# Side-chain substitutions in a minibinder for a Bacillales response regulator

The target is a response regulator transcription factor from Bacillales.

Target sequence: MNILIIEKDVLSRDLLKNSFLSEGWRVLTSSDGLEALQKIQKIKVDLVLLDPMISKLPSDTVCKEIRKITNVPLLIMSSRSREEDIIHALNIGADDYLIKPIRINEVLARIKALIRRIERFTKKSQKVICFNQKSLVINFETQEVQVEGKSVQLTSTEFKILHAFAQKPGKVFSRQDLSYIVQGYRFIGDGRTMDAHIKNLRKKLEKNPRTPKYIVTKTGAGYKFNCLVDQAPIIESSGLLAESS

Starting binder sequence: GDDSDEFERIANGGGDDEDWTPEEKARWAAMLKRLIPFFTKRLAKGESKDPKEDRETLAELIWLYPKVRQ

Structure prediction before any mutation:
């Protein structure tokens, strides 16, 4: 697994690098935004860790350019703790936001949660599921999503949320339930970040996000996938084909 | 394998003057077509928080653009 660390502070960067090397991961480092964008274009990166206090390019610019290249997990690591800072980062494409001072074990746990796939579903069930007469098609093996026959690009977190919903259509998931599924904890600050992820996911899935058809709010309780699973197709060809188990 | 050797070269700082593939050049060219006007406009409007750093960054982007333009 290849991790890109974008961090100006040498001590923080070396601490993170050494901890990640101890996990058996390969590590790229950059001290500025331009160098980071050069490296991410040359080497396939599996996760990006970004401190917004970088030089040359503003961190918002770096995030937006990364998202034009890849949808891999993007973790922001910042001393800014205001809700608006966190929500802004998520709106421009971050998967998660960690408030400094860092605790290495917390960083490692969040990275592991971000890269973790939901193994049970992908190994034991259909690889392609269709909803609402193929208006929504999800390929869990390739992580490809189609809405009304058009491909939709989801972030790692958005796909995990959709995966959780697709496993149990009609179940009401609380914000804490979804945070546990996505991050591996029920813990800390994730209710507000979950609302931002749902908003972004609705923008990508819904014809009209203000009147959502797929992901509906249950006031005071959480969110629900309001879809009907199509009959499980048995198909042996490529593309959005399903395999019977 | 080959990906491991390229990783070590890039990790050790060997990446910014190397042979770029046509695909890499195209991505850089598209990116620079967005970034150069962004910094130019920000400097011209006096909206830069650090004009010295922004001028140095813009100069680097302008220097890089002919190398990737096609």
């Amino acid at each position: 697994m290849n991790i890109l660390i974008i961090e100006k502070d040498v001590l923080s960067r070396d601490l993170l690098k050494n901890s990640f090397l101890s996990e058996g991961w390969r590590v790229l480092t950059s001290s500025d935004g331009l160098e980071a964008l050069q490296k991410i274009q040359k080497i396939k990166v599996d996760l990006v860790l970004l401190d917004p206090m970088i030089s040359k390019l503003p961190s918002d610019t770096v995030c937006k350019e990364i998202r034009k290249i890849t949808n891999v997990p993007l973790l922001i690591m910042s001393s800014r703790s205001r809700e608006e800072d966190i929500i802004h980062a998520l709106n421009i494409g971050a998967d998660d936001y960690l408030i400094k001072p860092i605790r290495i074990n917390e960083v490692l746990a969040r990275i592991k949660a971000l890269i973790r796939r939901i193994e049970r579903f992908t190994k034991k069930s259909q690889k392609v599921i269709c909803f609402n007469q193929k208006s929504l098609v999800i390929n869990f093996e390739t992580q490809e999503v189609q809405v009304e026959g058009k491909s939709v690009q989801l972030t790692s977190t958005e796909f995990k949320i959709l995966h959780a919903f697709a496993q149990k259509p009609g179940k009401v998931f609380s914000r804490q339930d979804l945070s546990y599924i996505v991050q591996g904890y029920r813990f800390i600050g994730d209710g507000r970040t979950m609302d931002a992820h749902i908003k972004n996911l609705r923008k990508k899935l819904e014809k009209n996000p203000r009147t959502p058809k797929y992901i509906v709010t249950k006031t005071g309780a959480g969110y629900k996938f309001n879809c009907l699973v199509d009959q499980a197709p048995i198909i042996e060809s490529s593309g959005l084909l399903a395999e019977s188990s | 394998g080959d990906d491991s050797d390229e990783f070590e070269r890039i990790a050790n700082g060997g990446g910014d003057d190397e042979d770029w593939t046509p695909e890499e050049k195209a991505r850089w060219a598209a990116m620079l077509k967005r970034l150069i006007p962004f910094f130019t406009k920000r400097l011209a409007k006096g909206e830069s928080k650090d004009p010295k750093e922004d001028r140095e960054t813009l100069a680097e982007l302008i220097w890089l653009y002919p190398k990737v333009r096609q």

Every structure and every verdict on binding here comes from computation, not measurement.

## Step 1: Ala11 to Met and Glu24 to Trp

The binder's Ala11, in helix 1, grazes target Val27, Leu28 and Lys39. Its Glu24, in helix 2, forms a salt bridge with target Lys42. Are Met and Trp here likely to make the binder stickier?

Prediction: No, likely less sticky.

The variant has no reliable docked position. Both side chains grow, so crowding is a plausible cause, though either could be responsible. The starting design stays.

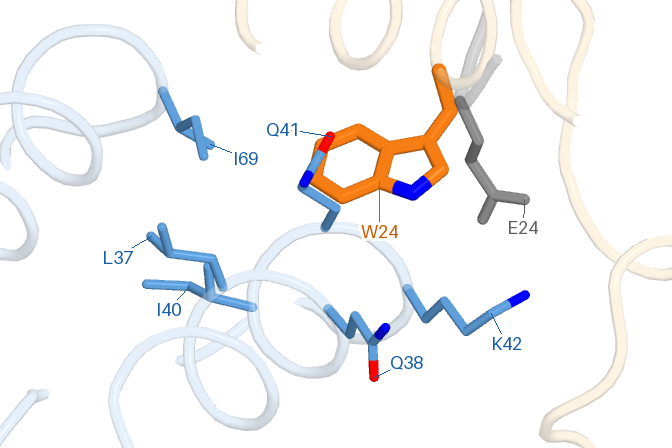
Glu24 to Trp overlaid on the earlier pose near target Gln41 and Lys42, with the old side chain gray, the new one orange and target residues blue. Throughout, dashed lines are the polar contacts of just the one model drawn; some don't hold up in repeat predictions, and the text doesn't count them.

## Step 2: Ile10 to Glu and Arg42 to Ile

In binder helix 1, Ile10 rests against target Lys39, Lys42 and Ile43. The binder's own Arg42, in helix 2, just reaches target Pro58. With both replaced, would it hold on more firmly?

Prediction: No, less firmly.

No convincing complex emerges, and the pair is dropped. Glutamate might seem a match for two lysines, but isoleucine probably suits the nonpolar surface formed by their carbon chains and target Ile43.

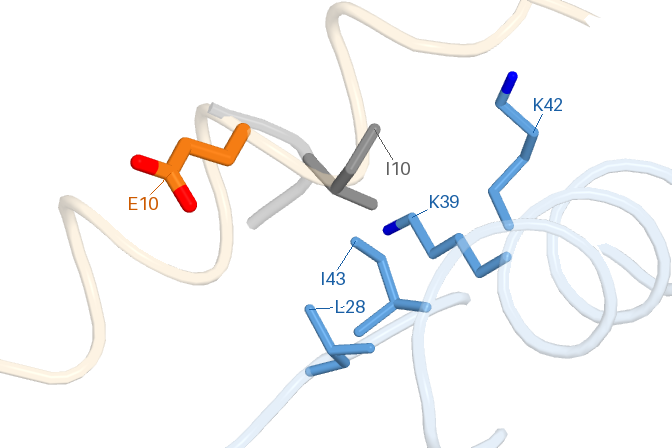
Ile10 to Glu, with target Leu28, Lys39, Lys42 and Ile43.

## Step 3: Phe7 to Leu and Leu61 to Thr

Binder Phe7, in helix 1, covers the target's strand residues Asn2, Arg26, Val27 and Leu28, plus Ile43. Binder Leu61, in helix 3, meets target Leu34. Can a variant with two smaller side chains out-bind the starting design?

Prediction: Yes, it can, by a wide margin.

The binder shifts on the target. Leu7 keeps most of the old partners and adds target Tyr185, while Thr61 only brushes Leu34. Binder Asp3, Ser4 and Glu8 gain contacts along the target's Arg26 to Leu28 strand, although Ile10 leaves the two lysines. Leucine may let helix 1 seat better, but the substitutions share the credit. Both carry forward.

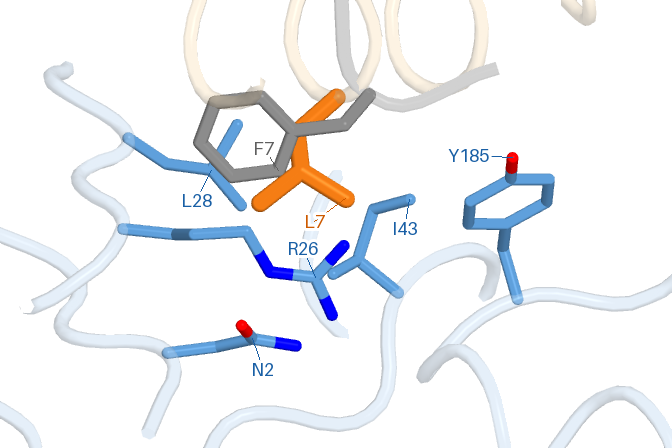
Phe7 to Leu, with the old binder overlaid on the new pose, among target Asn2, Arg26, Leu28, Ile43 and Tyr185.

## Step 4: Glu18 to Ser and Met31 to Thr

The binder's loop residue Glu18 has no lasting contact, while Met31, in helix 2, lies against target Leu37, Glu65 and Ile69. Do these substitutions leave binding better or worse than in the best design so far?

Prediction: Better.

Thr31 still touches Glu65 and adds a hydrogen bond to target Gln41, while Ser18 skims target Ile188. Binder Lys49 also no longer sits near the like-charged target Arg80. A small hydroxyl side chain may suit the partly polar surface facing position 31, though its effect is not isolated. Both substitutions are kept.

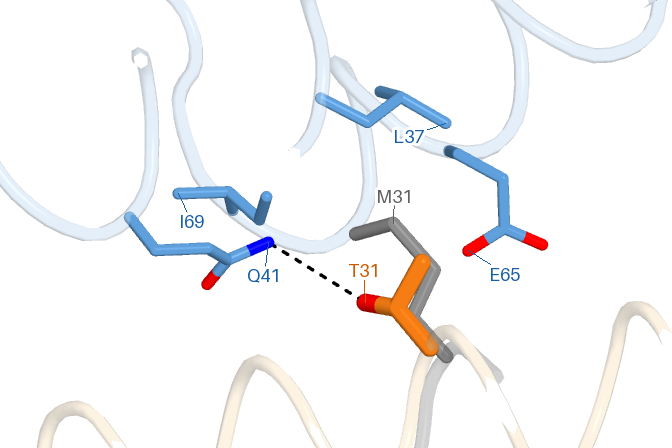
Met31 to Thr, with target Leu37, Gln41, Glu65 and Ile69.

## Step 5: Ile10 to Leu and Pro66 to Thr

Binder Ile10 now sits against target Ile43 and Tyr185. Pro66, in binder helix 3, has no regular partner. Does replacing them weaken or strengthen binding?

Prediction: Neither; it's steady.

Leu10 makes only light contact with target Lys42 and Ile43. Binder Leu64 gains target Leu34, while a few contacts elsewhere disappear. Position 10 appears to tolerate another aliphatic residue, but the pair is not adopted.

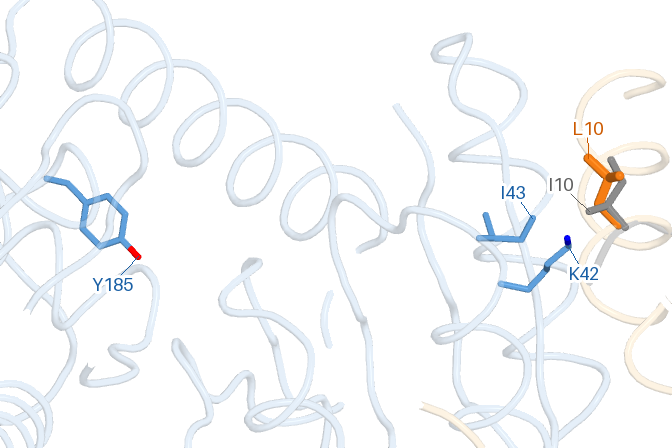
Ile10 to Leu, with target Lys42, Ile43 and Tyr185.

## Step 6: Arg27 to Tyr and Arg34 to Met

Both arginines belong to binder helix 2. Arg27 hydrogen-bonds to the backbone of target Gln41, and Arg34 forms a salt bridge with target Glu65. Each also lies near a positive target residue, Arg186 and Lys68 respectively. Are neutral replacements likely to make the binder stickier?

Prediction: No, likely far less sticky.

The variant cannot be placed with confidence and is set aside. The arginines' polar bonds may be worth more than any relief from charge repulsion.

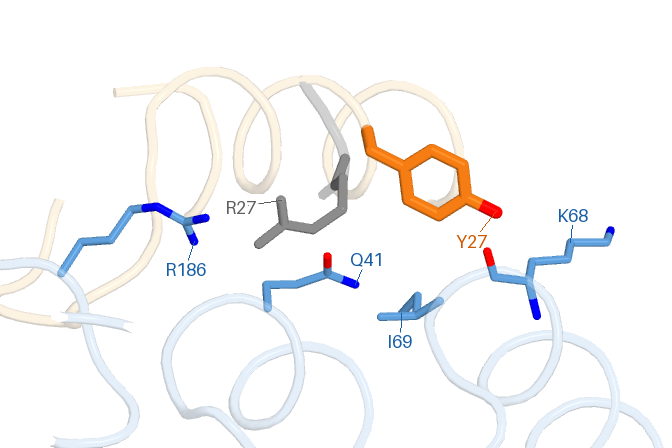
Arg27 to Tyr overlaid on the earlier pose, with target Gln41, Lys68, Ile69 and Arg186.

## Step 7: Glu24 to Gln and Thr61 to Leu

Binder Glu24 pairs its charge with target Lys42, and binder Thr61 lightly touches target Leu34. With that charge removed and leucine restored, would the binder hold on more firmly?

Prediction: No, about as firmly as before.

Gln24 hydrogen-bonds to the Lys42 backbone, and Leu61 settles against Leu34 again. The salt bridge therefore looks replaceable. The tie also suggests that Leu7 matters more than Thr61 in step 3, although opposing effects could cancel here. The design keeps Glu24 and Thr61.

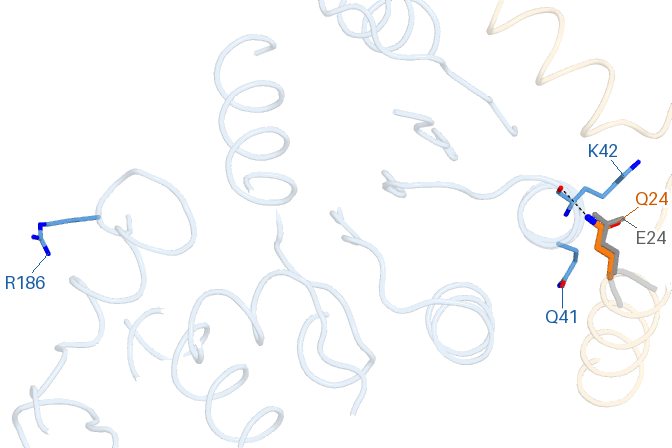
Glu24 to Gln, with target Gln41, Lys42 and Arg186.

## Step 8: Ile10 to Glu and Trp28 to Phe

Binder Ile10 contacts target Ile43 and Tyr185. Trp28, in binder helix 2, spans Leu34, Leu37, Gln38 and Gln41 on a target helix. Can this variant out-bind the best design so far?

Prediction: No, it falls short.

Phe28 reaches the two glutamines but loses both leucines, and Glu10 retains only Ile43. Reduced hydrophobic contact at either site could explain the decline. Neither substitution is kept.

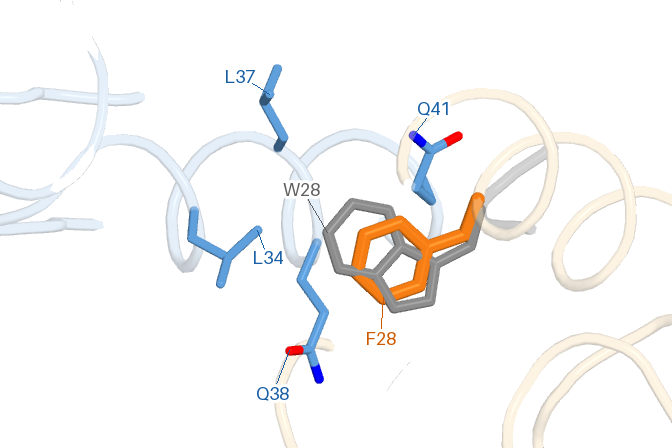
Trp28 to Phe, with target Leu34, Leu37, Gln38 and Gln41.

## Step 9: Thr21 to Gln and Arg27 to His

The binder's loop residue Thr21 leans on target Arg186, and its Arg27 bonds to the backbone of target Gln41. Do these substitutions leave binding better or worse?

Prediction: Much worse.

There is no dependable bound arrangement, and the pair is dropped. Histidine is shorter than arginine and may not reach that backbone. Tyrosine at position 27 also accompanies a large drop, which points to a need for arginine's long, flexible hydrogen-bond donor, though neither change is tested alone.

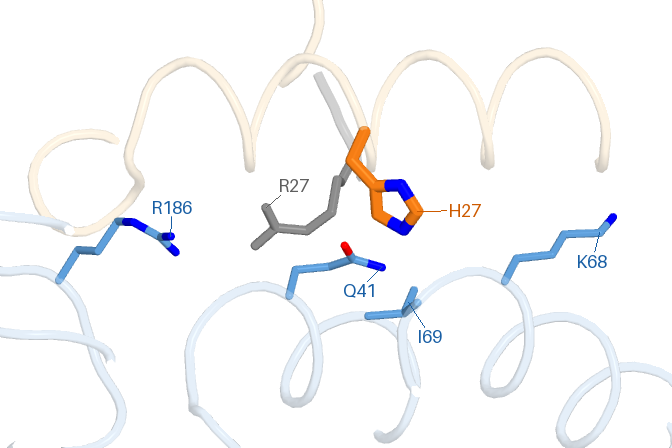
Arg27 to His overlaid on the earlier pose, with target Gln41, Lys68, Ile69 and Arg186.

## Step 10: Glu6 to Leu and Glu53 to Gln

Binder Glu6, in helix 1, grazes target Tyr185. Binder Glu53, in helix 3, lies along target Ser55 and Lys56 and hydrogen-bonds to the lysine's backbone. Does replacing both acids weaken or strengthen binding?

Prediction: It weakens binding greatly.

The binder's position becomes uncertain, so both glutamates stay. Glutamine may accept the backbone hydrogen bond less well, and losing two negative charges could reduce attraction to this lysine- and arginine-rich surface.

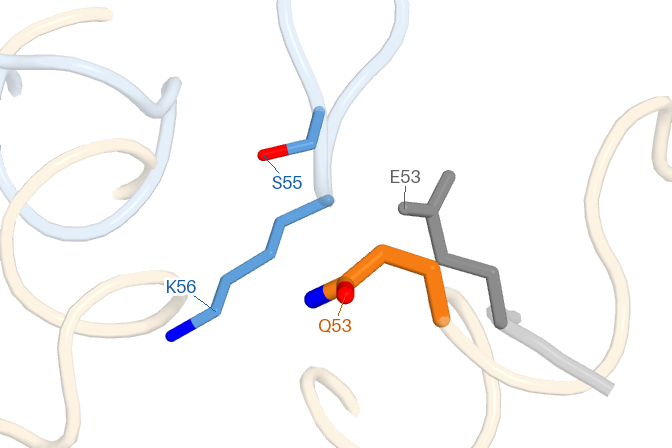
Glu53 to Gln overlaid on the earlier pose, with target Ser55 and Lys56.

## Step 11: Glu8 to His and Glu24 to His

From binder helix 1, Glu8 touches target Leu28, hydrogen-bonds to the Thr29 backbone and forms a salt bridge with Lys39. Binder Glu24 pairs with target Lys42. Are two histidines likely to make the binder stickier?

Prediction: No, likely less sticky.

His8 preserves the backbone bond and His24 lies against target Gln41 and Lys42, but both salt bridges vanish. Helix 1 also loses contact with target Tyr185. Those losses seem to outweigh new hydrogen bonds from binder Ile10 and Asn12 to the lysines. The histidines are not kept.

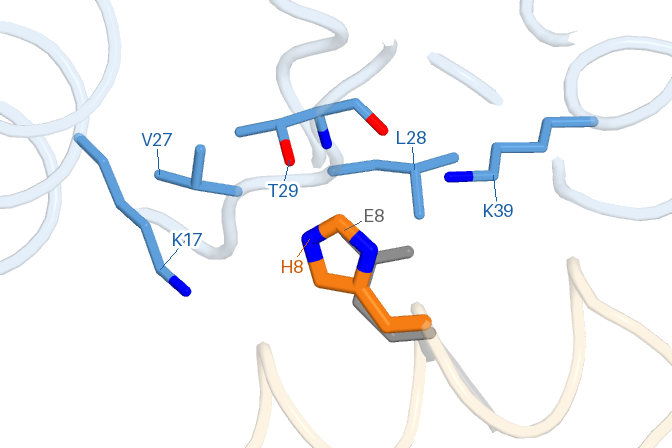
Glu8 to His, with target Leu28, Thr29 and Lys39.

## Step 12: Gly1 to Ser and Asp17 to Tyr

Neither Gly1, at the binder's N-terminus, nor Asp17, in the loop after helix 1, touches the target consistently. With Ser and Tyr there, would the binder hold on more firmly?

Prediction: Yes, more firmly.

Tyr17 rests against target Gln38 and hydrogen-bonds to it, while Ser1 just reaches target Leu21. Tyrosine plausibly spans a gap that aspartate cannot, though serine may contribute too. Both join the best design so far.

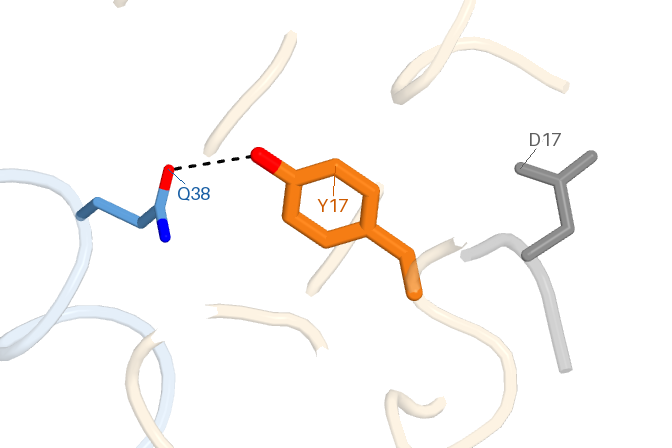
Asp17 to Tyr, with target Gln38.

## Step 13: Leu7 to Gln and Trp20 to Ala

Binder Leu7 nestles among target Asn2, Arg26, Leu28, Ile43 and Tyr185. The binder's loop residue Trp20 covers target Gln38, Gln41 and Lys42. Can this variant out-bind the best design so far?

Prediction: No, it falls far short.

Gln7 retains only Leu28, and Ala20 scarcely reaches Lys42. Polar contacts appear elsewhere, including a salt bridge from binder Asp3 to target Arg26, but apparently cannot replace two well-packed hydrophobic side chains. Leu7 and Trp20 stay.

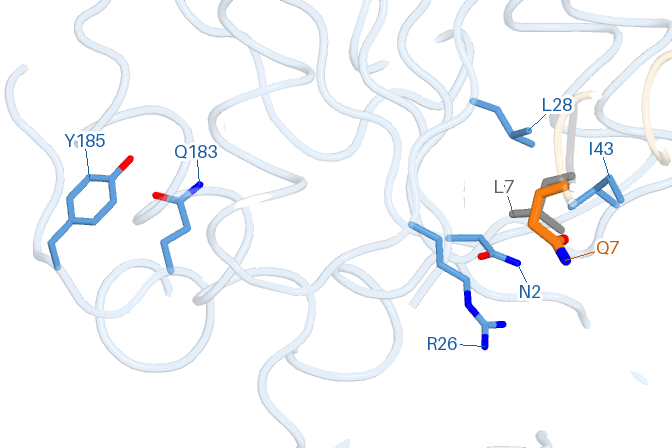
Leu7 to Gln, with target Asn2, Arg26, Leu28, Ile43 and Tyr185.

## Step 14: Asn12 to Gln and Glu60 to Asn

Binder Asn12, in helix 1, brushes target Gln38 and Lys39. Binder Glu60, in helix 3, lies against target Leu34 and forms a salt bridge with Lys56. Do these substitutions leave binding better or worse?

Prediction: Much worse.

No trustworthy complex results, and the pair is discarded. Asparagine is both shorter than glutamate and neutral, so it may give up both roles at position 60. An effect of Gln12 cannot be excluded.

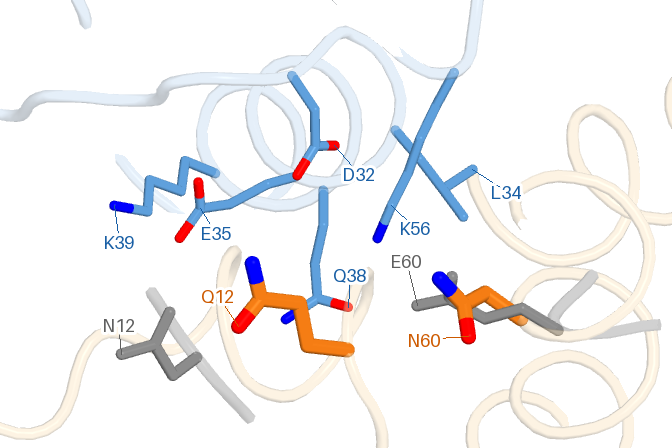
Glu60 to Asn and Asn12 to Gln overlaid on the earlier pose, with target Leu34, Gln38, Lys39 and Lys56.

## Step 15: Glu8 to Gln and Glu60 to Asp

Binder Glu8 and Glu60 pair with target Lys39 and Lys56 respectively. Gln8 keeps the length without the charge, and Asp60 keeps the charge on a shorter side chain. Does this weaken or strengthen binding?

Prediction: It weakens binding sharply.

The variant finds no clear place on the target and is not kept. Read alongside steps 11 and 14, this suggests that position 8 needs its charge, position 60 needs its reach, or both.

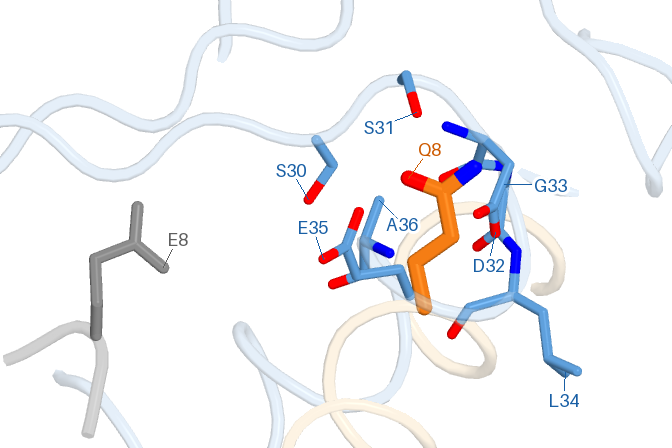
Glu8 to Gln overlaid on the earlier pose, with target Ser30 through Ala36.

## Step 16: Glu8 to Met and Trp28 to Lys

Binder Glu8 links target Leu28, Thr29 and Lys39, while binder Trp28 covers target Leu34, Leu37, Gln38 and Gln41. Are Met and Lys likely to make the binder stickier?

Prediction: No, likely far less sticky.

The bound position is unresolved, and neither substitution is adopted. Methionine cannot form a salt bridge, and lysine puts a charge where a broad ring covers leucines. Either could account for the drop.

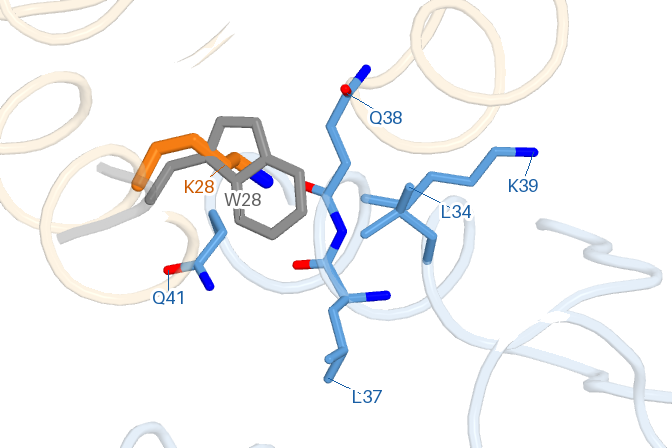
Trp28 to Lys overlaid on the earlier pose, with target Leu34, Leu37, Gln38 and Gln41.

## The final design

The best design overall is the step 12 variant, predicted to bind far better than the start. It carries Gly1 to Ser, Phe7 to Leu, Asp17 to Tyr, Glu18 to Ser, Met31 to Thr and Leu61 to Thr.

Final binder sequence: SDDSDELERIANGGGDYSDWTPEEKARWAATLKRLIPFFTKRLAKGESKDPKEDRETLAETIWLYPKVRQ

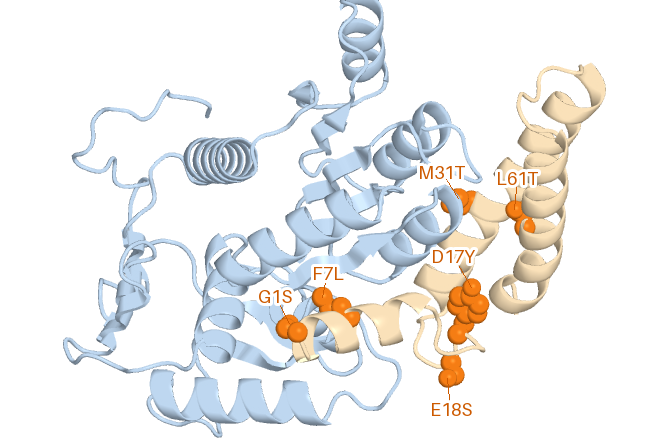
The whole final complex, with the target pale blue, the binder pale orange and side chains that differ from the start as orange spheres.

## What this target wants from a binder

Because substitutions come in pairs, preferences at single positions are inferences. The predictions favor hydrophobic anchors of the right size: binder Leu7 against target Leu28, Ile43 and Tyr185, an aliphatic residue at position 10, and Trp20 and Trp28 along the target helix that runs through Leu34 to Lys42.

Around these, they favor polar side chains that reach a partner. Binder Glu8 pairs with target Lys39, Glu53 and Glu60 engage target Lys56, and Arg34 meets target Glu65. Binder Arg27 and Thr31 hydrogen-bond to target Gln41, and Tyr17 to target Gln38. Binder positions 24 and 61 look more forgiving, accepting glutamine and leucine together.

The predictions argue against polar residues at binder positions 7 and 10, smaller replacements for either tryptophan, and aromatic rings at 24 or 27. They also disfavor neutralizing Glu8, Arg34, Glu53 or Glu60, and shortening Glu60 even when its charge is kept.